The binder covers a face of its target made of β-strands and an adjoining loop, where valines and tyrosines lie among arginines and lysines. The target is metalloproteinase inhibitor 3-like isoform X1 from the oyster Saccostrea cucullata, or possibly one domain of it.

Target sequence: MRLILTLCSLSLYLYYSEACTCLPIPPNGCGSDYSILGYVVGVRRIGQAPGDRNIYTVVVQRVFKRSKYLKYVIRIESNVSSAACGVNLQVGKTYVISGSVNKYRFSTNSCQYVREWRRIPLSQRKGLFCRKR

Starting binder sequence: SDEDDDFEFFDFNAKNPDLQAAFREFIKMAKEWDKEQEESGEDDEESEKKFEEFNKEFKEIMKEIFRENGLKDFDAFFD

Modelled complex:
């Protein structure tokens, strides 16, 4: 009985335990659909585990890579779970956020360039701007 | 085609107290709007309309502040 319970627990763990695996994170968001400097004003959780998502309300302070769908305030979705490559952004803080956009639906994940602004060394900040050929 | 993949941007926080004050007011407006959305049971279409109207109001405020400070047209950075 103990061995059967252990095997069942292991099987359930393997079934629901997907680790987030990324290629090396790039030094900026220029390979993404958008990259911005954003101030997080709010967060809302929607849905139910394991597919629940955070919706971040973000004020755009700067644009590093433009999307025609960008507005002065946008909503950015992320999975809640870090195993699903979710990011945790804190209300009241400023981040460089990069990710994907489908029309007016913005998203990000832990495989994108997402960094708290004050933690980005000054020497790296100019590299966040994307060059136009 | 779009030529604006590289976007220049003003640092609203760094050197101009009027721009800093405008940014704080915009943060306050965004927080209030976000709170209303959380409390409201409005459908997606009505919510998107209110969100678009909110973004337009901010744009007009910032344009006025840019004019008052002799700055270039703010629209060039978002439209």
């Amino acid at each position: 009985m103990r061995l059967i319970l252990t095997l069942c627990s292991l099987s359930l763990y393997l079934y629901y335990s997907e680790a987030c695996t990324c290629l090396p994170i790039p030094p900026n968001g220029c390979g993404s659909d958008y990259s911005i400097l954003g101030y997080v004003v709010g967060v809302r959780r929607i849905g139910q585990a394991p597919g629940d998502r955070n919706i971040y309300t973000v004020v755009v302070q700067r644009v590093f890579k433009r999307s025609k769908y960008l507005k002065y305030v946008i909503r950015i979705e992320s999975n809640v779970s870090s195993a699903a490559c979710g990011v945790n952004l804190q209300v009241g803080k400023t981040y460089v956020i990069s990710g994907s956009v489908n029309k007016y639906r913005f998203s990000t994940n832990s495989c994108q360039y997402v960094r708290e602004w004050r933690r980005i060394p000054l020497s790296q900040r100019k590299g966040l701007f994307c060059r136009k050929r | 085609s779009d030529e604006d993949d590289d976007f220049e941007f003003f640092d609203f926080n760094a050197k101009n107290p009027d721009l800093q004050a405008a940014f704080r007011e915009f943060i306050k407006m965004a927080k209030e709007w976000d709170k209303e959305q959380e409390e409201s049971g409005e459908d997606d279409e009505e919510s998107e309309k209110k969100f678009e109207e909110f973004n337009k109001e901010f744009k007009e405020i910032m344009k006025e502040i840019f004019r008052e400070n002799g700055l270039k047209d703010f629209d060039a950075f978002f439209d």

The binder is a 79-residue miniprotein with two helices at the interface and a loop at either end. All structures and effects on binding described here are computed by a prediction model, not measured in a laboratory. Mutations are always in the binder, and each variant is built on and compared with the incumbent, the best design up to that point.

The first variant is D34F, in helix 1, where the aspartate forms a salt bridge with target R44 and a hydrogen bond with target T57. Predicted binding is essentially unchanged. The phenylalanine lies against target G42, V43 and T57, while binder E3 and W33 lose their contacts. The new packing may roughly repay the lost polar bonds.

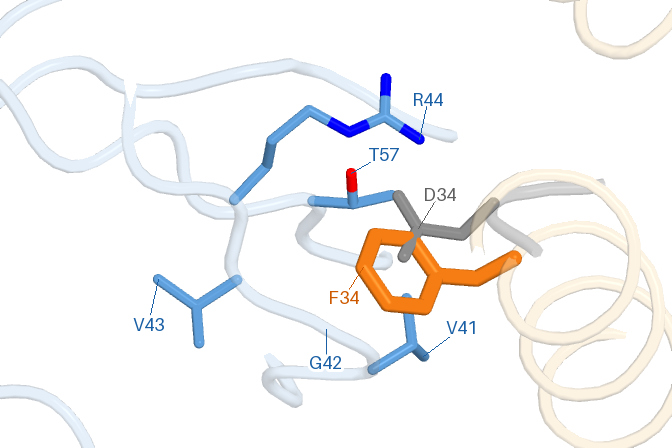
D34F beside target G42, V43, R44 and T57, with the old side chain gray, the new one orange and target residues blue. Each close-up shows one of several predicted models, with close polar atoms joined by dashes; the text goes by what most predictions agree on, which may be fewer bonds.

E3Q+E52H replaces an N-terminal glutamate resting on target K132 and a helix 2 glutamate paired with target K71. The modelled interface holds about level. The binder repositions and Q3 finds no lasting partner, but H52 hydrogen-bonds to K71, perhaps standing in for the salt bridge.

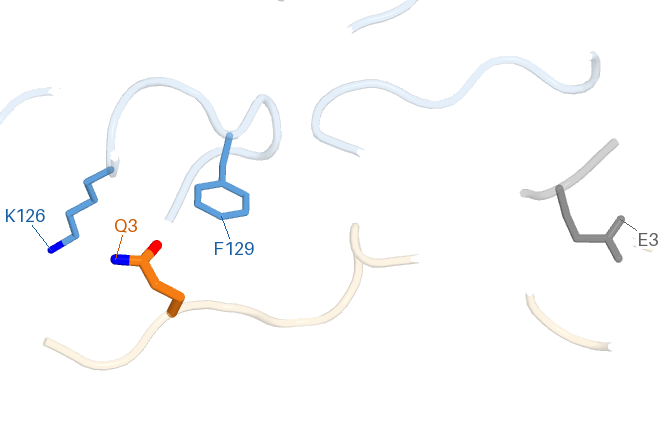
E3Q with target K126 and F129.

In D11K+F74M, the aspartate has no regular partner, and the phenylalanine, in the C-terminal loop, sits against target Y72. This variant is a poorer predicted binder, and it cannot be placed reliably on the target. Losing aromatic packing could be responsible, as could adding positive charge near a basic surface; the pair does not separate the two.

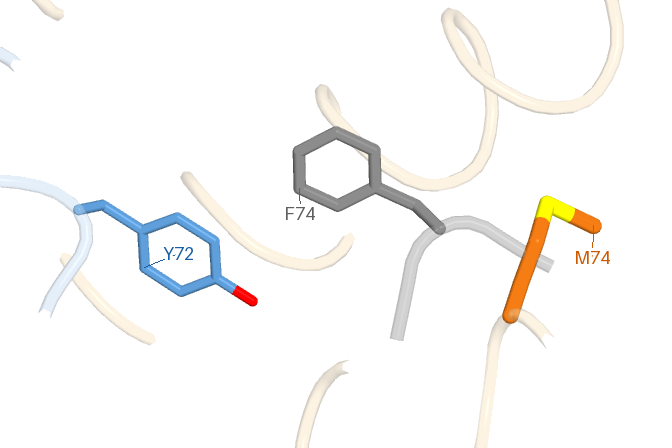
F74M with target Y72.

D5P+K31R changes an unengaged N-terminal aspartate and a helix 1 lysine that leans on target V41. There is no clear change in predicted binding. P5 stays free and R31 hydrogen-bonds to the V41 backbone, a gain possibly offset by binder E3, F23 and F78 each giving up some packing.

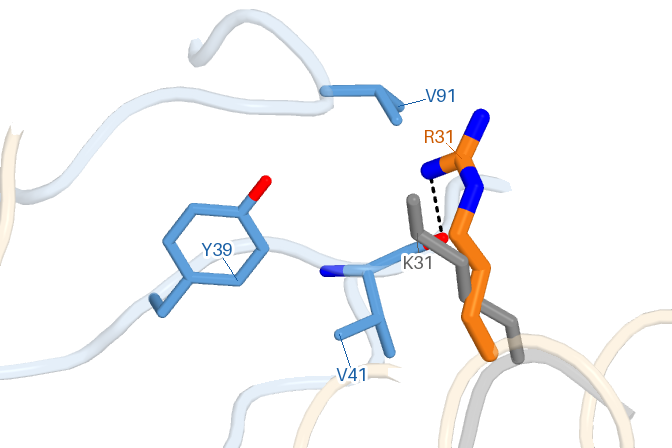
K31R with target Y39, V41 and V91.

D4N removes the charge from another N-terminal residue with no stable contact. Predicted binding stays about the same. The asparagine is equally unattached, and the salt bridge from binder E48 to target R75 disappears at no evident cost.

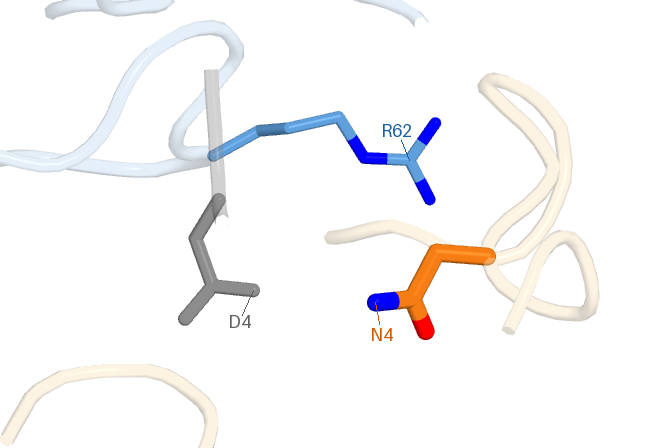
D4N with target R62.

F9P alters a loop phenylalanine lying against target Q61 and R62. The modelled interface neither improves nor deteriorates appreciably. Although the binder moves, proline touches the same residues, suggesting that this contact does not need an aromatic ring.

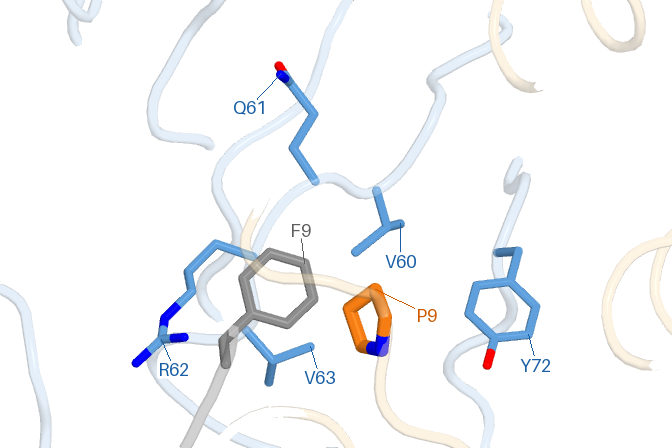
F9P with target Q61, R62, V63 and Y72.

D5E lengthens the side chain at unengaged position 5 and keeps its charge. Predicted binding is much as before. The glutamate also finds no partner, which fits a position that contributes little.

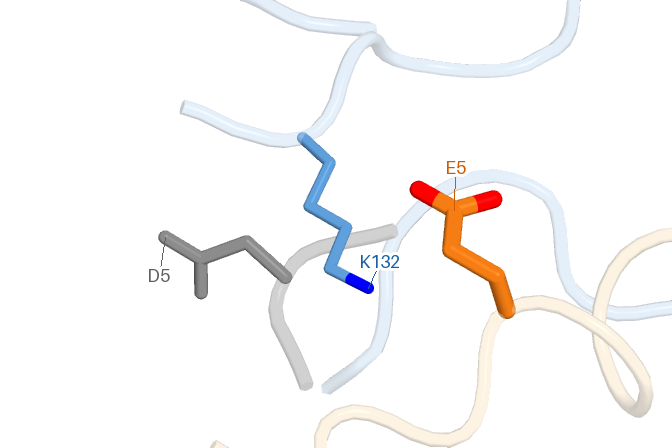
D5E with target K132.

S47Q replaces a helix 2 serine that hydrogen-bonds to target R75. The variant is neither a clearly better nor a clearly poorer predicted binder. Its placement is uncertain, however, so what the glutamine touches is unknown.

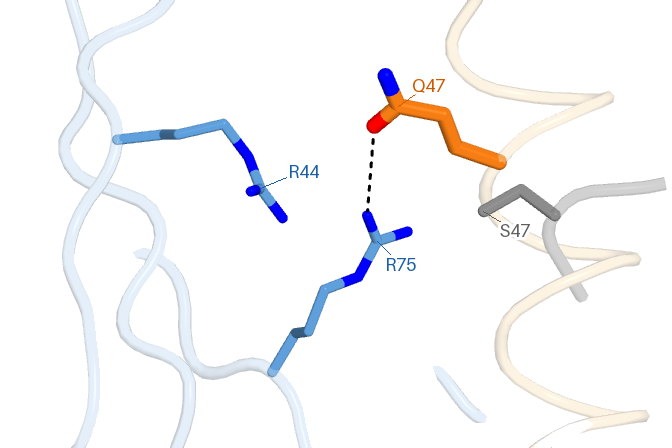
S47Q with target R44 and R75.

D6Q+E52W changes a free N-terminal aspartate and the glutamate bridging to target K71. Predicted binding is roughly unchanged. Tryptophan cannot form that salt bridge, which hints that it is dispensable, but the modelled complex is too uncertain to interpret further.

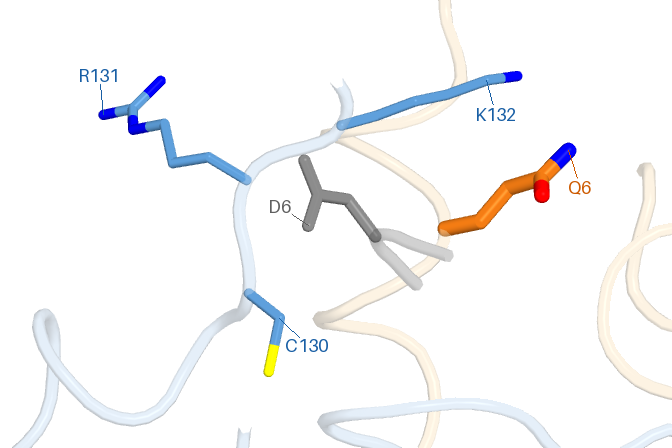
D6Q with target C130, R131 and K132.

D2E+I27V combines a change at an unattached aspartate with the trimming of a helix 1 isoleucine nestled among target Y39, V41 and V59. The modelled interface remains comparable. E2 makes no lasting contact, and the valine keeps Y39 and V41 but falls short of V59, apparently a tolerable loss. Binder F78 gains a backbone hydrogen bond to target R66.

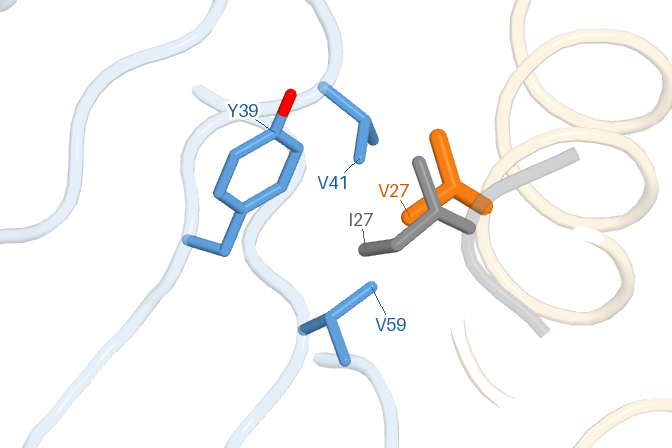
I27V with target Y39, V41 and V59.

F7W+F9L replaces loop phenylalanines that rest on target V63 and on target Q61 and R62, respectively. Again, predicted binding hardly moves. W7 lies against target F129 instead, and L9 disengages, so this stretch may have no strongly preferred arrangement yet.

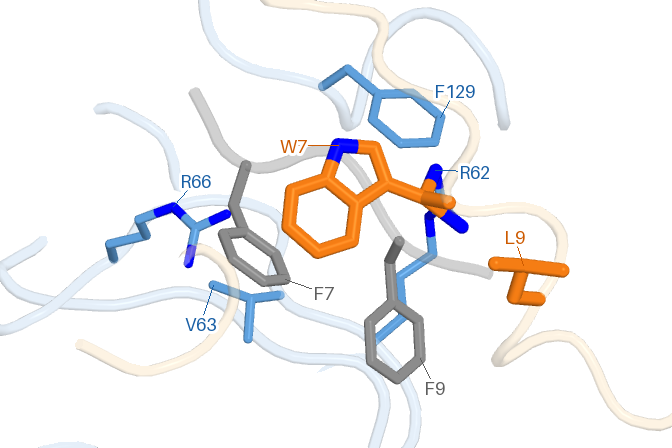
F7W+F9L with target R62, V63, R66 and F129.

D34E extends the aspartate bonded to target R44 and T57. Predicted binding is effectively unchanged. The glutamate keeps the T57 hydrogen bond and touches target G42, while binder K31 reaches target Y39. The R44 salt bridge is gone, another sign that it may matter little.

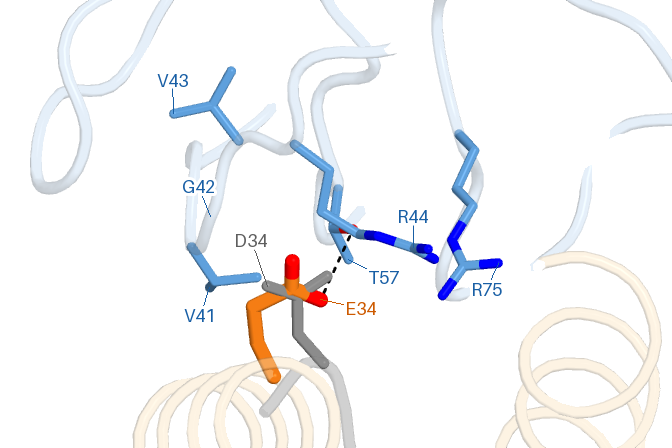
D34E with target G42, R44, T57 and R75.

D11G+F77Q changes a residue in each terminal loop, neither in regular contact with the target. The modelled interface improves, and this variant becomes the incumbent. G11 grazes target R62 and Q77 rests against target V63. Binder E8 gains a backbone hydrogen bond to target Q61, while binder F10 reaches target Y72 and binder F78 reaches target L70. Glycine's flexibility may help the preceding residues settle along the target strand, though neither mutation can be credited alone.

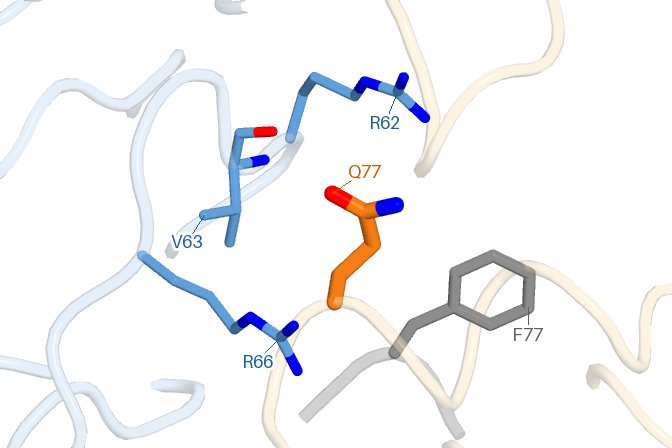
F77Q with target R62, V63 and R66.

I27V is now tried alone on the new incumbent, where the isoleucine still touches target Y39, V41 and V59. Predicted binding shows no real change. Valine retains only Y39, so filling this hydrophobic patch completely seems unnecessary.

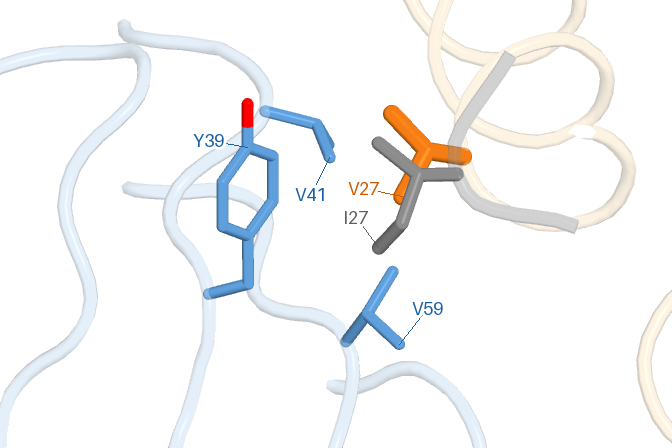
I27V with target Y39, V41 and V59.

E8D+F10S shortens two N-terminal loop residues. E8 lies against target L37 and W117 and bonds through its backbone to target Q61; F10 pairs backbone to backbone with Q61 and touches target Y72. The result is a poorer predicted binder. D8 holds on to W117, with a hydrogen bond, but S10 only brushes target R62, W117 and R125. Both backbone links to Q61 are lost, perhaps because the larger side chains held the loop in register.

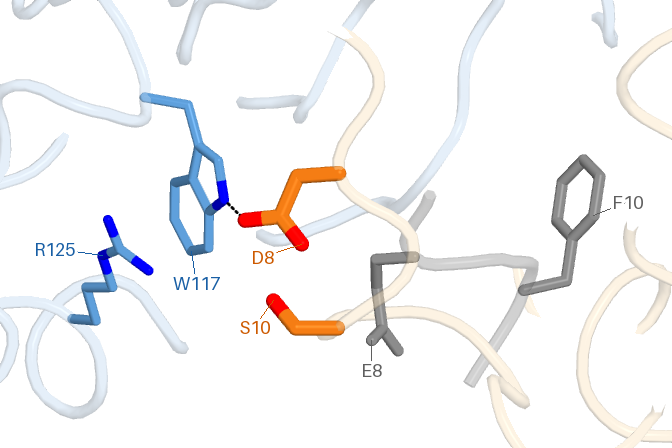
E8D+F10S with target W117 and R125.

F9G+D34R replaces a phenylalanine that now only skims target Q61 and the aspartate that hydrogen-bonds to target T57. Predicted binding is reduced, and no dependable arrangement of the complex emerges. Glycine may loosen the loop, or arginine may be repelled by target R44; either or both could contribute.

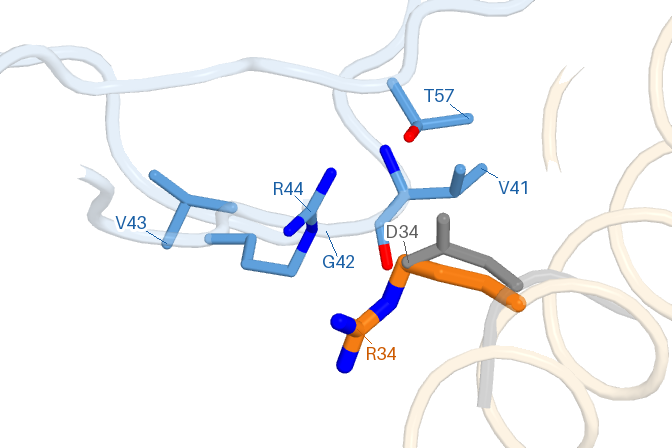
D34R with target V41, R44 and T57.

D6N+F26L alters two marginal contacts, the aspartate's with target W117 and R118 and the helix 1 phenylalanine's with target V59. The modelled interface improves greatly, making this the incumbent. Neither new residue stays in contact with the target. Instead, binder F7 reaches target Y39 and binder F9 and F58 reach V59, while binder F23 leaves target Q61 and binder A30 leaves target V41. The smaller leucine may make room for other rings around V59, but its effect cannot be separated from that of D6N.

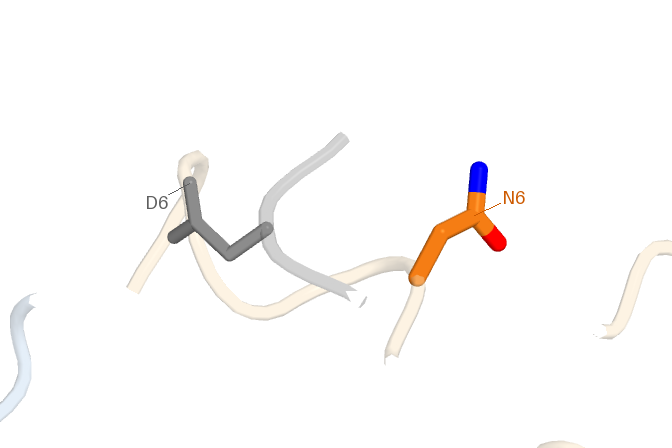
D6N, with no target residue near enough to be drawn.

E3D+F10E changes a glutamate in glancing contact with target G92 and R118, and the phenylalanine that pairs with the target Q61 backbone and lies against Q61, R62 and Y72. The modelled interface deteriorates sharply. The binder shifts, D3 is unattached and E10 merely grazes target W117. Binder E8 loses its bonds to Q61 and R62, and binder F9 leaves target V59. Removing the F10 ring is the likelier cause, as it plausibly anchors this segment, although it is not tested alone.

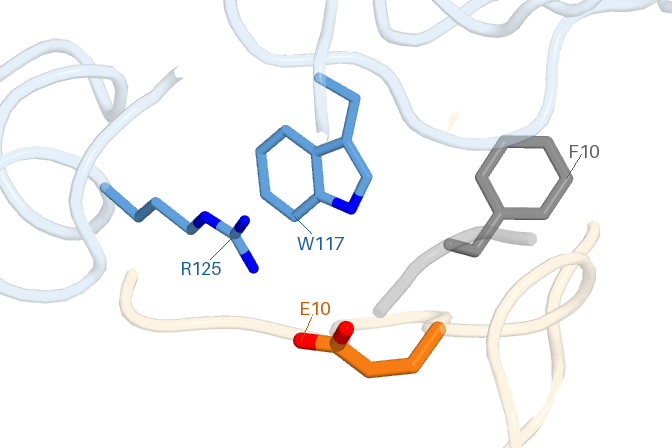
F10E with target W117 and R125.

D34F returns on the current incumbent, where the aspartate touches and hydrogen-bonds to target T57 but has no salt bridge to target R44. Predicted binding is improved, and the mutation is kept. The ring again covers target G42, V43 and T57. Binder D2 gains a salt bridge to target R118, and binder K31 loses a hydrogen bond to target Y39. With no R44 bridge left to sacrifice, the packing that earlier broke even may now be a net gain.

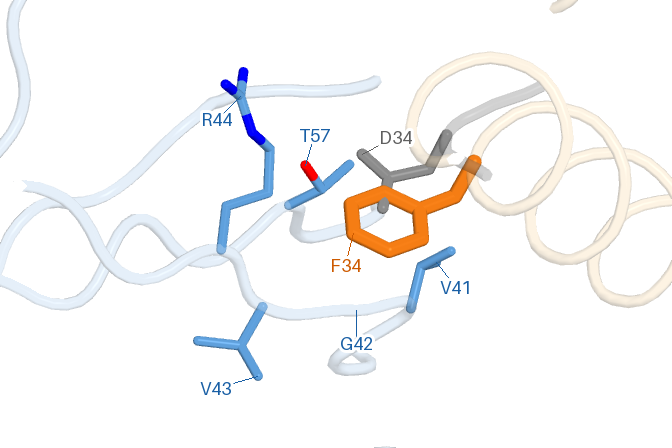
D34F with target G42, V43, R44 and T57.

The best design overall carries D6N+D11G+F26L+D34F+F77Q. It is a far better predicted binder than the starting design, and its interface is modelled with confidence.

Final binder sequence: SDEDDNFEFFGFNAKNPDLQAAFRELIKMAKEWFKEQEESGEDDEESEKKFEEFNKEFKEIMKEIFRENGLKDFDAQFD

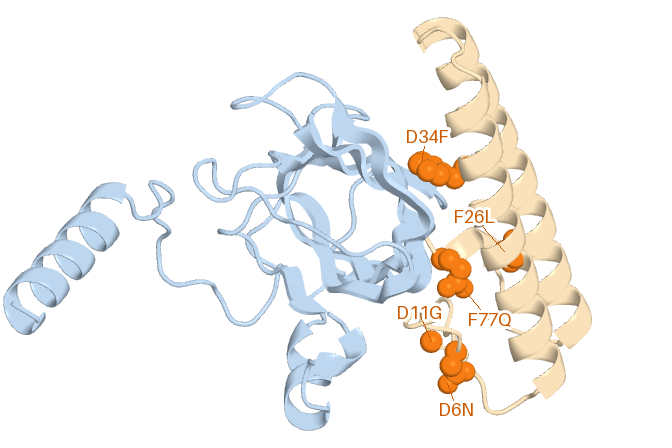
The final complex, with the target pale blue, the binder pale orange and side chains that differ from the start as orange spheres.

Against this target, the predictions favor hydrophobic cover of the strands together with backbone pairing at target Q61. Binder E8 and F10 supply that pairing, and F10 appears to need a large nonpolar side chain. Binder F9, F51, F54, F58, F74 and F78 spread aromatic rings over target V59, Y72, V73 and their neighbours, while binder N55 hydrogen-bonds to the backbone of Y72 and V73. Binder F7 and I27 cover target Y39, with valine tolerated at position 27. Phenylalanine suits position 34, over target G42, V43 and T57, in the refined design. Glycine at binder position 11 and leucine at 26 are also favored, though each only in company with a second mutation.

Acidic binder residues suit the basic rim, with D2 meeting target K93 and R118, E8 meeting R62 and E48 meeting R75, but the starting salt bridges to target R44 and K71 seem expendable. The predictions disfavor variants that put a small polar or acidic residue at position 10, lysine at 11 with methionine at 74, or glycine at 9 with arginine at 34. All of these were tested as pairs, so the individual culprits remain inferences.